# Minibinder variants against Pyrococcus furiosus desampylase

A loop tryptophan, set between an arginine and a proline, was the landmark of this site on Pyrococcus furiosus desampylase. Nearby, a target helix presented methionine and leucines bordered by glutamates.

Target sequence: MPSSSKSDFSFSTLIIPQHYLRAILKVVSSSSVEVCGFLFGKENRVLKVRFIRNRLNSPVEFEMDPEEMLKALEEAEQENLEVVGIFHSHIACPPIPSGKDLEGMKRWPVIWLIVNEKGEYKAWILSEKNKISEVKIVVE

Starting 68-residue minibinder: SEQQRLVARARRLRASYEREGLLSHAADFMFRFIERIADDPRYEEVIRRFVQLLEAMFARDAAEAARQ

In silico complex, binder last:
Amino acid sequence: MPSSSKSDFSFSTLIIPQHYLRAILKVVSSSSVEVCGFLFGKENRVLKVRFIRNRLNSPVEFEMDPEEMLKALEEAEQENLEVVGIFHSHIACPPIPSGKDLEGMKRWPVIWLIVNEKGEYKAWILSEKNKISEVKIVVE
Amino acid sequence: SEQQRLVARARRLRASYEREGLLSHAADFMFRFIERIADDPRYEEVIRRFVQLLEAMFARDAAEAARQ
């Protein structure tokens, strides 16, 4: 039963394979708009990254395309994978949640990985008390 | 309309999730997303597949809870 002990993993660290992090950073470095997607896996461990089209096509905000989001979630369910987190990029901004990001985190309080075009990255979670906390990233 | 029936089905399914104590953050987000696109006729098939996905997740999670 993975309830209370798993919450500590979910809140304290994000484990991500180096090749997935590098792939995200590479896509972000060449994009003129915010990039977004899912981090699928188990608990706090990323096992699969899925890029989702940003339907807003905007350098300052993102919204996942509904059809691609659905396909990704269907695939994850078929593979028995969970949503460990969401990632998106910032352009010309540090990897710190914006006000829009905070509203999104309230709607989906999983780990949020924010990256920017300069290759900086940080992970964040919204606690039960609506408090933003940085999540340590362990690159494997 | 068929889309309106699908949205009504989603609302009943959400109630089942709540009664069983199985409403995860992922499921909650998906139900809220269905509500946001409920009136957009472009998304009937997307809504249908979201509902089907949520039904599959409910069946799995309810079966696992019963084994505990």

All structures and outcomes here were computational predictions, and none was tested experimentally.

At the start, the binder's second helix laid Phe29 against that tryptophan, target Trp108. Its third helix covered target Leu70 and Leu73, while binder Arg49 and Arg60 formed salt bridges with target Glu74 and Glu77, respectively. Each trial was made from, and compared with, the best design so far, called the incumbent.

## Trial 1

With p.His25Leu, p.Phe29Val and p.Gln68Val, the modelled interface deteriorated sharply. Binder His25 had rested on target Pro109, and binder Phe29 on target Met69, Arg107 and Trp108. The variant could not be placed reliably, so no new contacts explained the loss.

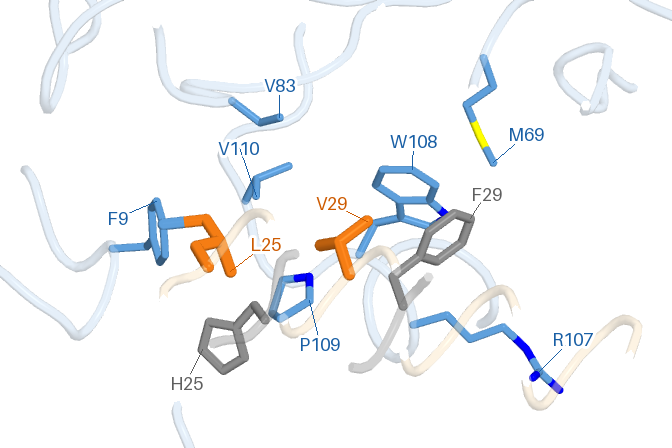
Changes p.His25Leu and p.Phe29Val are shown with old side chains in gray, new ones in orange, and target residues, including Trp108 and Pro109, in blue. Here and below, any dashes link polar atoms that lie close in one sampled model; some don't hold up in repeat predictions, and the text doesn't count them.

## Trial 2

Predicted affinity was far lower after p.His25Trp, p.Val46Trp and p.Arg60Ser. The binder sat differently: its Trp25 lay against target Leu73, Glu77 and Val83, its Trp46 hydrogen-bonded to target Glu63, and its position 60 lost the salt bridge. Either added bulk or the missing charge may have displaced it.

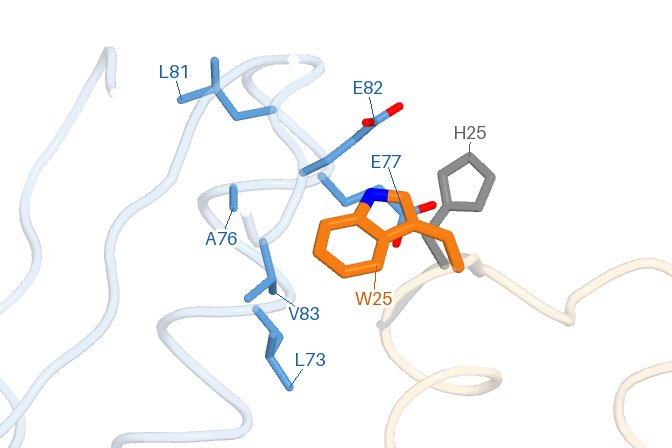
Change p.His25Trp is shown beside target Leu73, Glu77 and Val83, with the old binder overlaid on the new pose.

## Trial 3

Combining p.His25Tyr, p.Phe29Ile and p.Arg49Thr lowered predicted affinity greatly. Threonine could not reproduce the salt bridge from binder Arg49 to target Glu74, but without a dependable model of the complex the cause stayed open.

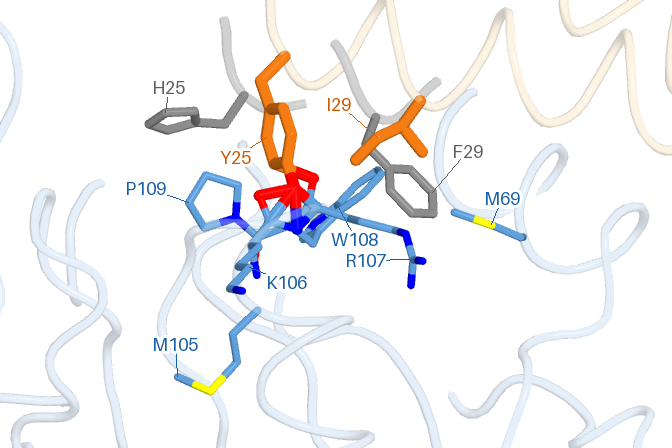
Changes p.His25Tyr and p.Phe29Ile appear with target Met69, Trp108 and Pro109.

## Trial 4

Under p.Phe29Trp, p.Phe50Leu and p.Leu53Lys, the modelled interface deteriorated. The binder shifted, its Trp29 reaching target Phe38, Leu73 and Val83. Binder Lys53 paired with target Glu77, but neither it nor binder Leu50 packed against target Leu73, perhaps loosening the third helix.

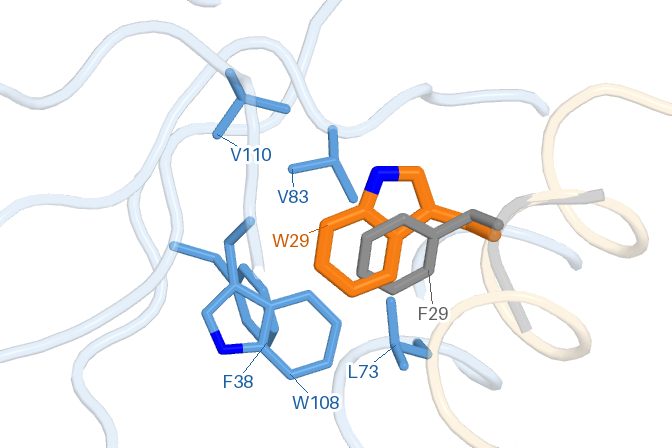
Change p.Phe29Trp is shown among target Phe38, Leu73 and Trp108, with the old binder superimposed on the new pose.

## Trial 5

On its own, p.Arg60His made predicted affinity much lower. The salt bridge to target Glu77 disappeared, the binder shifted, and its Phe50 and Leu53 came off target Leu73. Histidine is shorter than arginine and mostly neutral, which suggested that a long, positive side chain had anchored this end, consistent with the serine in trial 2.

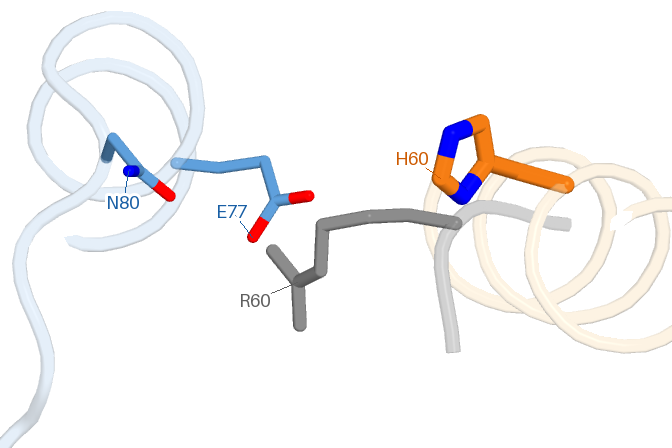
Change p.Arg60His appears with target Glu77 and Asn80.

## Trial 6

The changes p.Phe33Trp, p.Phe50Trp and p.Gln68Leu caused a large deterioration in the modelled interface. Both binder phenylalanines had touched target Met69. Larger rings may have crowded that surface, although no trustworthy placement emerged to show it.

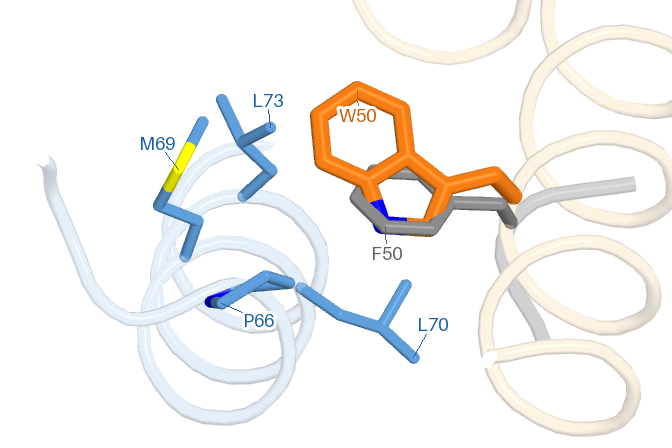
Change p.Phe50Trp is drawn with target Met69, Leu70 and Leu73.

## Trial 7

Together, p.His25Lys, p.Ala26Ser and p.Val46Ser gave lower predicted affinity. Binder Ser26 gained a hydrogen bond to the backbone of target Val83. However, binder Ser46 only grazed the patch of target Pro66, Glu67 and Leu70 that valine had covered, and this lost packing may have outweighed the bond.

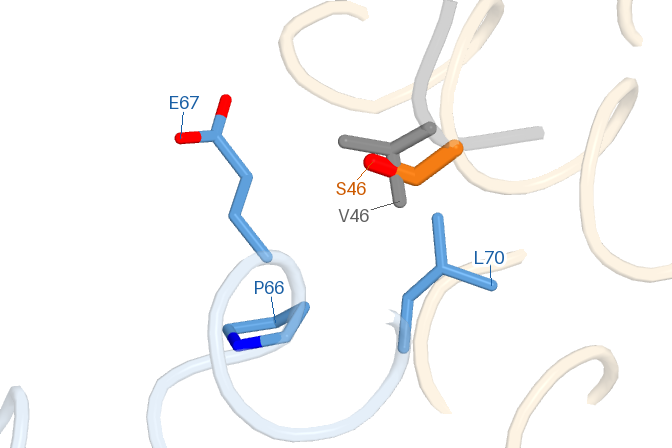
Change p.Val46Ser appears beside target Pro66, Glu67 and Leu70.

## Trial 8

Predicted affinity was essentially unchanged by p.Phe29Val, p.Phe33Leu and p.Leu53Met, so the start remained the incumbent. Binder Val29 still met target Trp108, binder Leu33 kept target Pro66 and Met69, and binder Met53 kept target Leu73 and Glu74. These surfaces apparently accepted other hydrophobic shapes.

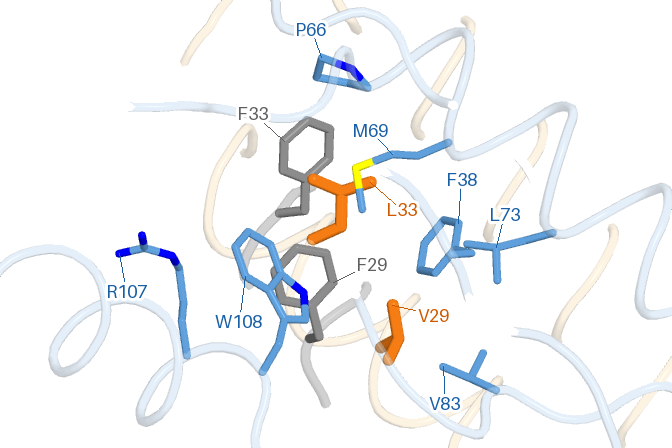
Changes p.Phe29Val and p.Phe33Leu are shown with target Phe38, Pro66, Met69 and Trp108.

## Trial 9

After p.His25Trp, p.Phe29Trp and p.Arg36Lys, the modelled interface deteriorated severely. Lysine preserved the positive charge that binder Arg36 had held near target Arg107, and the tryptophans added bulk a helical turn apart. The binder's position was too uncertain to establish a cause.

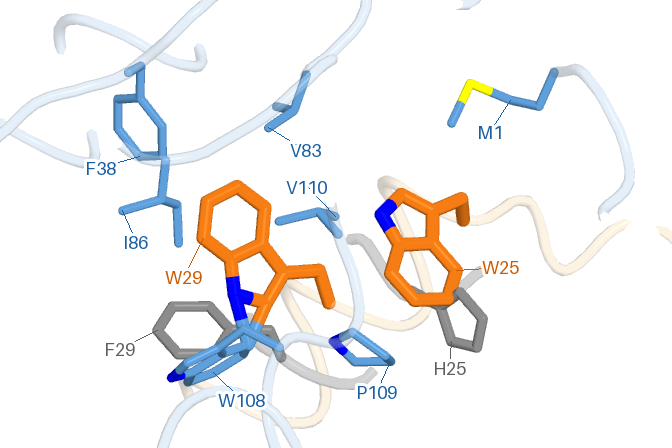
Changes p.Phe29Trp and p.His25Trp appear with target Phe38, Val83 and Trp108.

## Trial 10

The variant carrying p.His25Phe, p.Val46Ile and p.Ala56Arg had far lower predicted affinity. Binder Ala56 had lain at the edge of target Glu77, a plausible partner for arginine, but no convincing complex formed and the contacts offered no explanation.

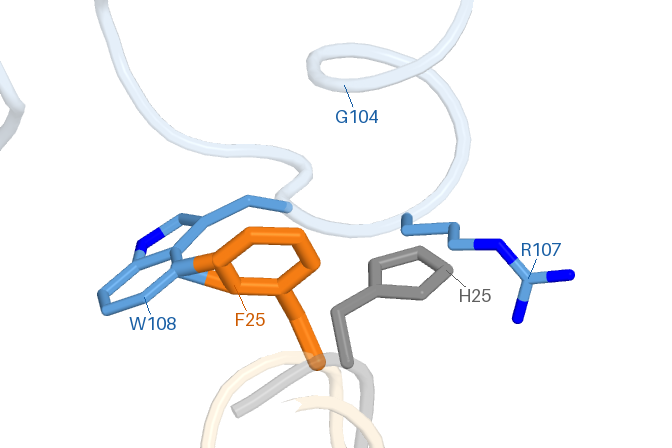
Change p.His25Phe is shown near target Gly104, Arg107 and Trp108, with the old binder overlaid on the new pose.

## Trial 11

Predicted affinity fell steeply with p.Arg36Glu, p.Tyr43Asp and p.Val46Phe. Binder Tyr43 had hydrogen-bonded to target Arg55 and, like binder Val46, leaned on target Pro66. Disturbing that corner may have outweighed any attraction between binder Glu36 and target Arg107, though the new arrangement was unresolved.

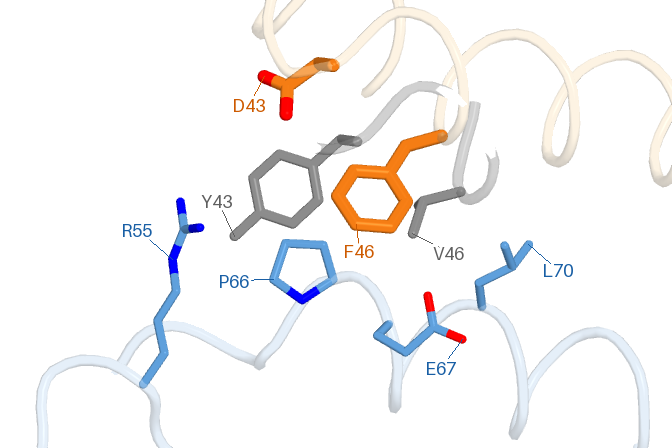
Changes p.Val46Phe and p.Tyr43Asp are drawn with target Arg55, Pro66, Glu67 and Leu70.

## Trial 12

With p.Ala26Thr, p.Phe33Leu and p.Met57Arg, the modelled interface improved greatly, and this variant became the incumbent. Binder Ala26 had only brushed target Trp108. In a shifted pose, its replacement packed against target Val83 and hydrogen-bonded to that residue's backbone and to target Glu82, as suited a side chain with both a methyl and a hydroxyl.

Binder Leu33 traded target Pro66 for Trp108. Binder Arg57 formed salt bridges with target Glu77 and Glu82, where methionine had offered only packing. The polar links plausibly secured this acidic edge, but no change was tested alone.

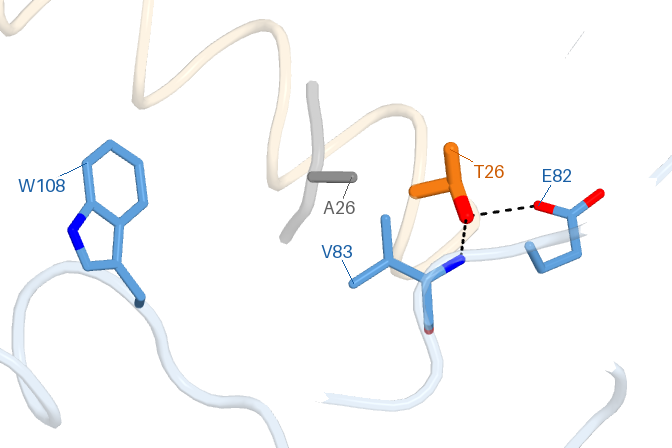
Change p.Ala26Thr appears with target Glu82, Val83 and Trp108.

## Trial 13

The single change p.Arg36Phe gave higher predicted affinity and was carried forward. Binder Arg36 had packed against target Arg107 and Trp108, bringing like charges together. Phenylalanine kept that packing and also reached target Glu63. The gain probably came from covering the same surface without the repulsion, since an aromatic ring can lie favorably against both arginine and tryptophan.

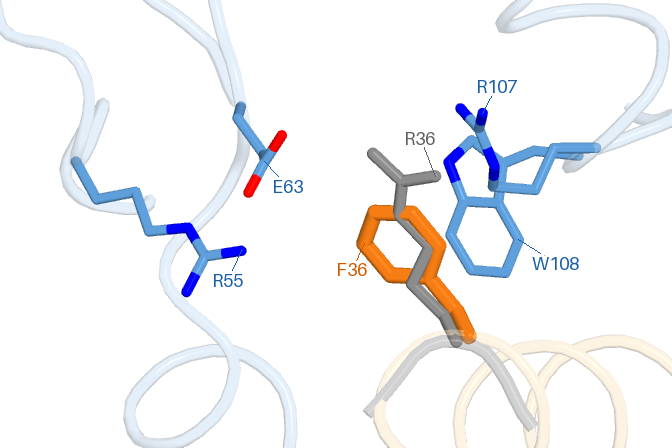
Change p.Arg36Phe is shown with target Glu63, Arg107 and Trp108.

## Trial 14

Tested alone, p.Phe29Val left predicted affinity about level and was not kept. Binder Val29 retained target Phe38 and Trp108 but gave up target Met69, Ile86 and Val110. Either the ring's extra reach mattered little, or gains elsewhere compensated, including a salt bridge from binder Arg60 to target Glu82.

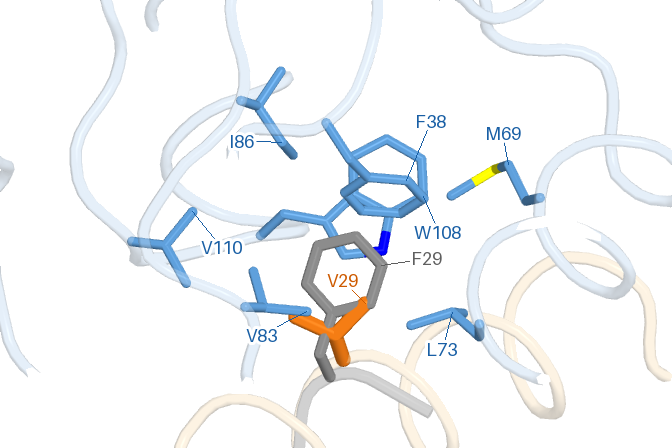
Change p.Phe29Val is drawn among target Phe38, Met69, Ile86 and Trp108.

## Trial 15

The modelled interface held steady under p.His25Pro, p.Phe29Val and p.Phe36Leu, and the incumbent stayed. Binder position 25 lost its packing against target Phe9, while binder Val29 again met target Phe38 and Trp108. Binder Leu36 still covered target Arg107 and Trp108, suggesting that an uncharged side chain could serve there without a ring.

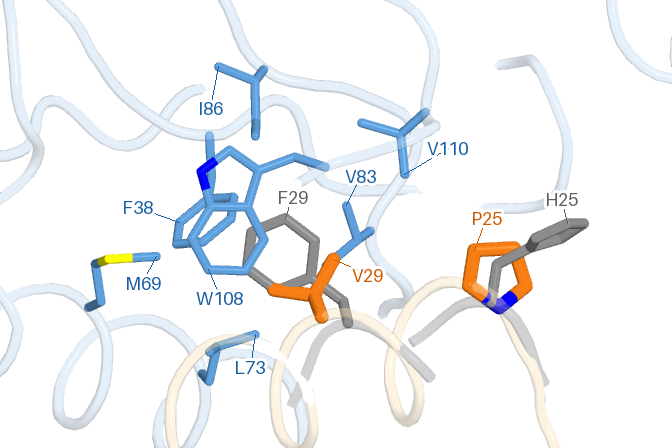
Changes p.Phe29Val and p.His25Pro appear with target Phe38, Val83, Trp108 and Val110.

## Trial 16

Combining p.Arg14Ala, p.His25Asn and p.Phe50Leu improved the modelled interface, and all three entered the incumbent. Binder position 14 had no stable target contact before or after. Binder Asn25 only skimmed target Phe9, where histidine had packed, and binder Leu50 kept target Leu70 but released Leu73. These sparser contacts did not explain the gain. The same leucine had accompanied a loss in trial 4, so its value remained unclear.

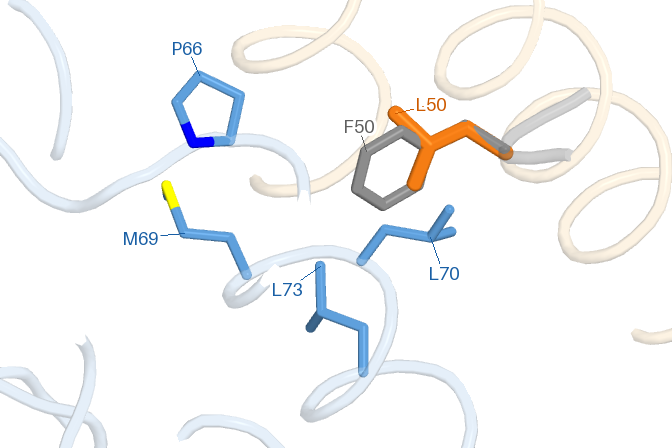
Change p.Phe50Leu is shown beside target Met69, Leu70 and Leu73.

## Trial 17

Predicted affinity hardly moved with p.Asn25His, p.Phe29Val and p.Phe36His, which were not retained. Binder His25 touched target Phe11, and binder Val29 behaved as before. Binder His36 preserved the packing against target Arg107 and Trp108 and hydrogen-bonded to target Glu63 and Arg107. Meanwhile binder Arg32 lost its bond to the backbone of target Arg107, possibly offsetting those additions.

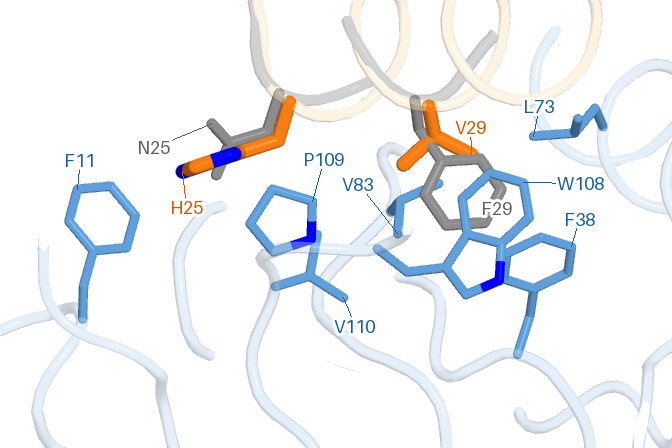
Changes p.Phe29Val and p.Asn25His are drawn with target Phe11, Phe38 and Trp108.

## Trial 18

After p.Phe29Leu, p.Arg49Ile and p.Leu53Trp, predicted affinity was lower, and the incumbent stood. Binder Leu29 left target Phe38 and Trp108 for Val83 and Val110. Binder Ile49 could not form the salt bridge to target Glu74, and binder Trp53 lost target Leu73. Although unchanged, binder Thr26 also lost its hydrogen bonds, so the cost may have been spread across both helices.

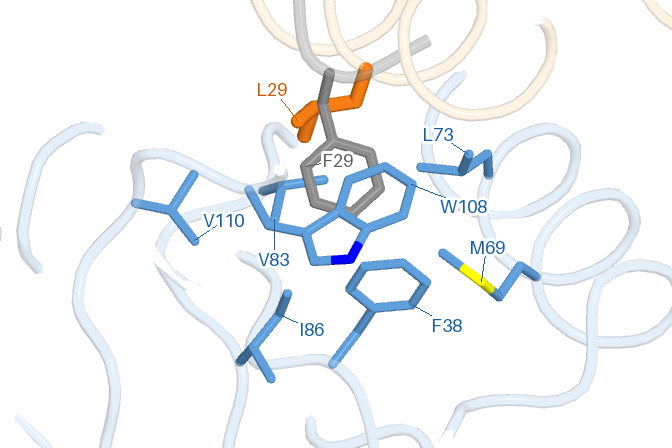
Change p.Phe29Leu appears among target Phe38, Val83, Trp108 and Val110.

## The resulting design

The best design overall came from trial 16, with far higher predicted affinity than the start. It carried p.Arg14Ala, p.His25Asn, p.Ala26Thr, p.Phe33Leu, p.Arg36Phe, p.Phe50Leu and p.Met57Arg.

Final sequence: SEQQRLVARARRLAASYEREGLLSNTADFMFRLIEFIADDPRYEEVIRRLVQLLEARFARDAAEAARQ

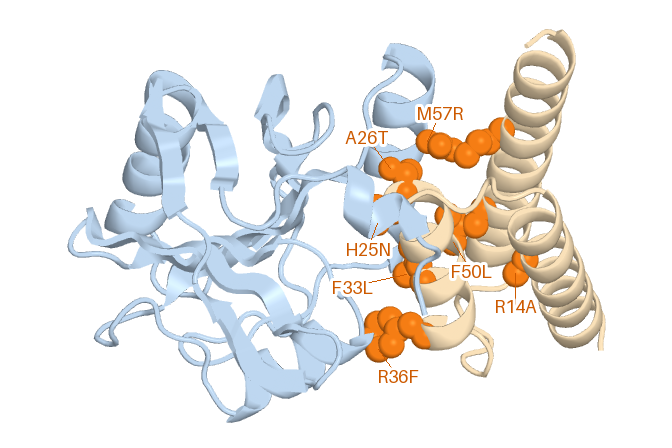
The whole final complex is shown with the target in pale blue, the binder in pale orange, and side chains that differ from the start as orange spheres.

## What the target wanted from a binder

On the binder's second helix, the predictions favored an uncharged side chain at position 36 against target Arg107 and Trp108. Phenylalanine had the clearest support, while leucine and histidine were tolerated in combinations. Binder position 29 took phenylalanine or valine against target Phe38 and Trp108, with binder Leu33 alongside. Binder Thr26 supplied hydrogen bonds to target Glu82 and Val83, and binder Arg32 to the backbone of target Lys106 and Arg107.

On the third helix, the predictions favored moderately sized hydrophobic residues, binder Val46, Leu50 and Leu53, over target Leu70 and Leu73. Around them, binder Arg49, Arg57 and Arg60 matched the acidic rim of target Glu74, Glu77 and Glu82, though only Arg60 was tested alone. In the preceding loop, binder Tyr43 held target Arg55 and Pro66.

The predictions argued most directly against giving up binder Arg60 or placing a positive charge at binder position 36. Tryptophan at binder position 25, 29, 33, 46, 50 or 53, and phenylalanine or tyrosine at 25, appeared only in variants with lower predicted affinity. Those always came with other changes, so they supported a more tentative caution against adding bulk to this interface.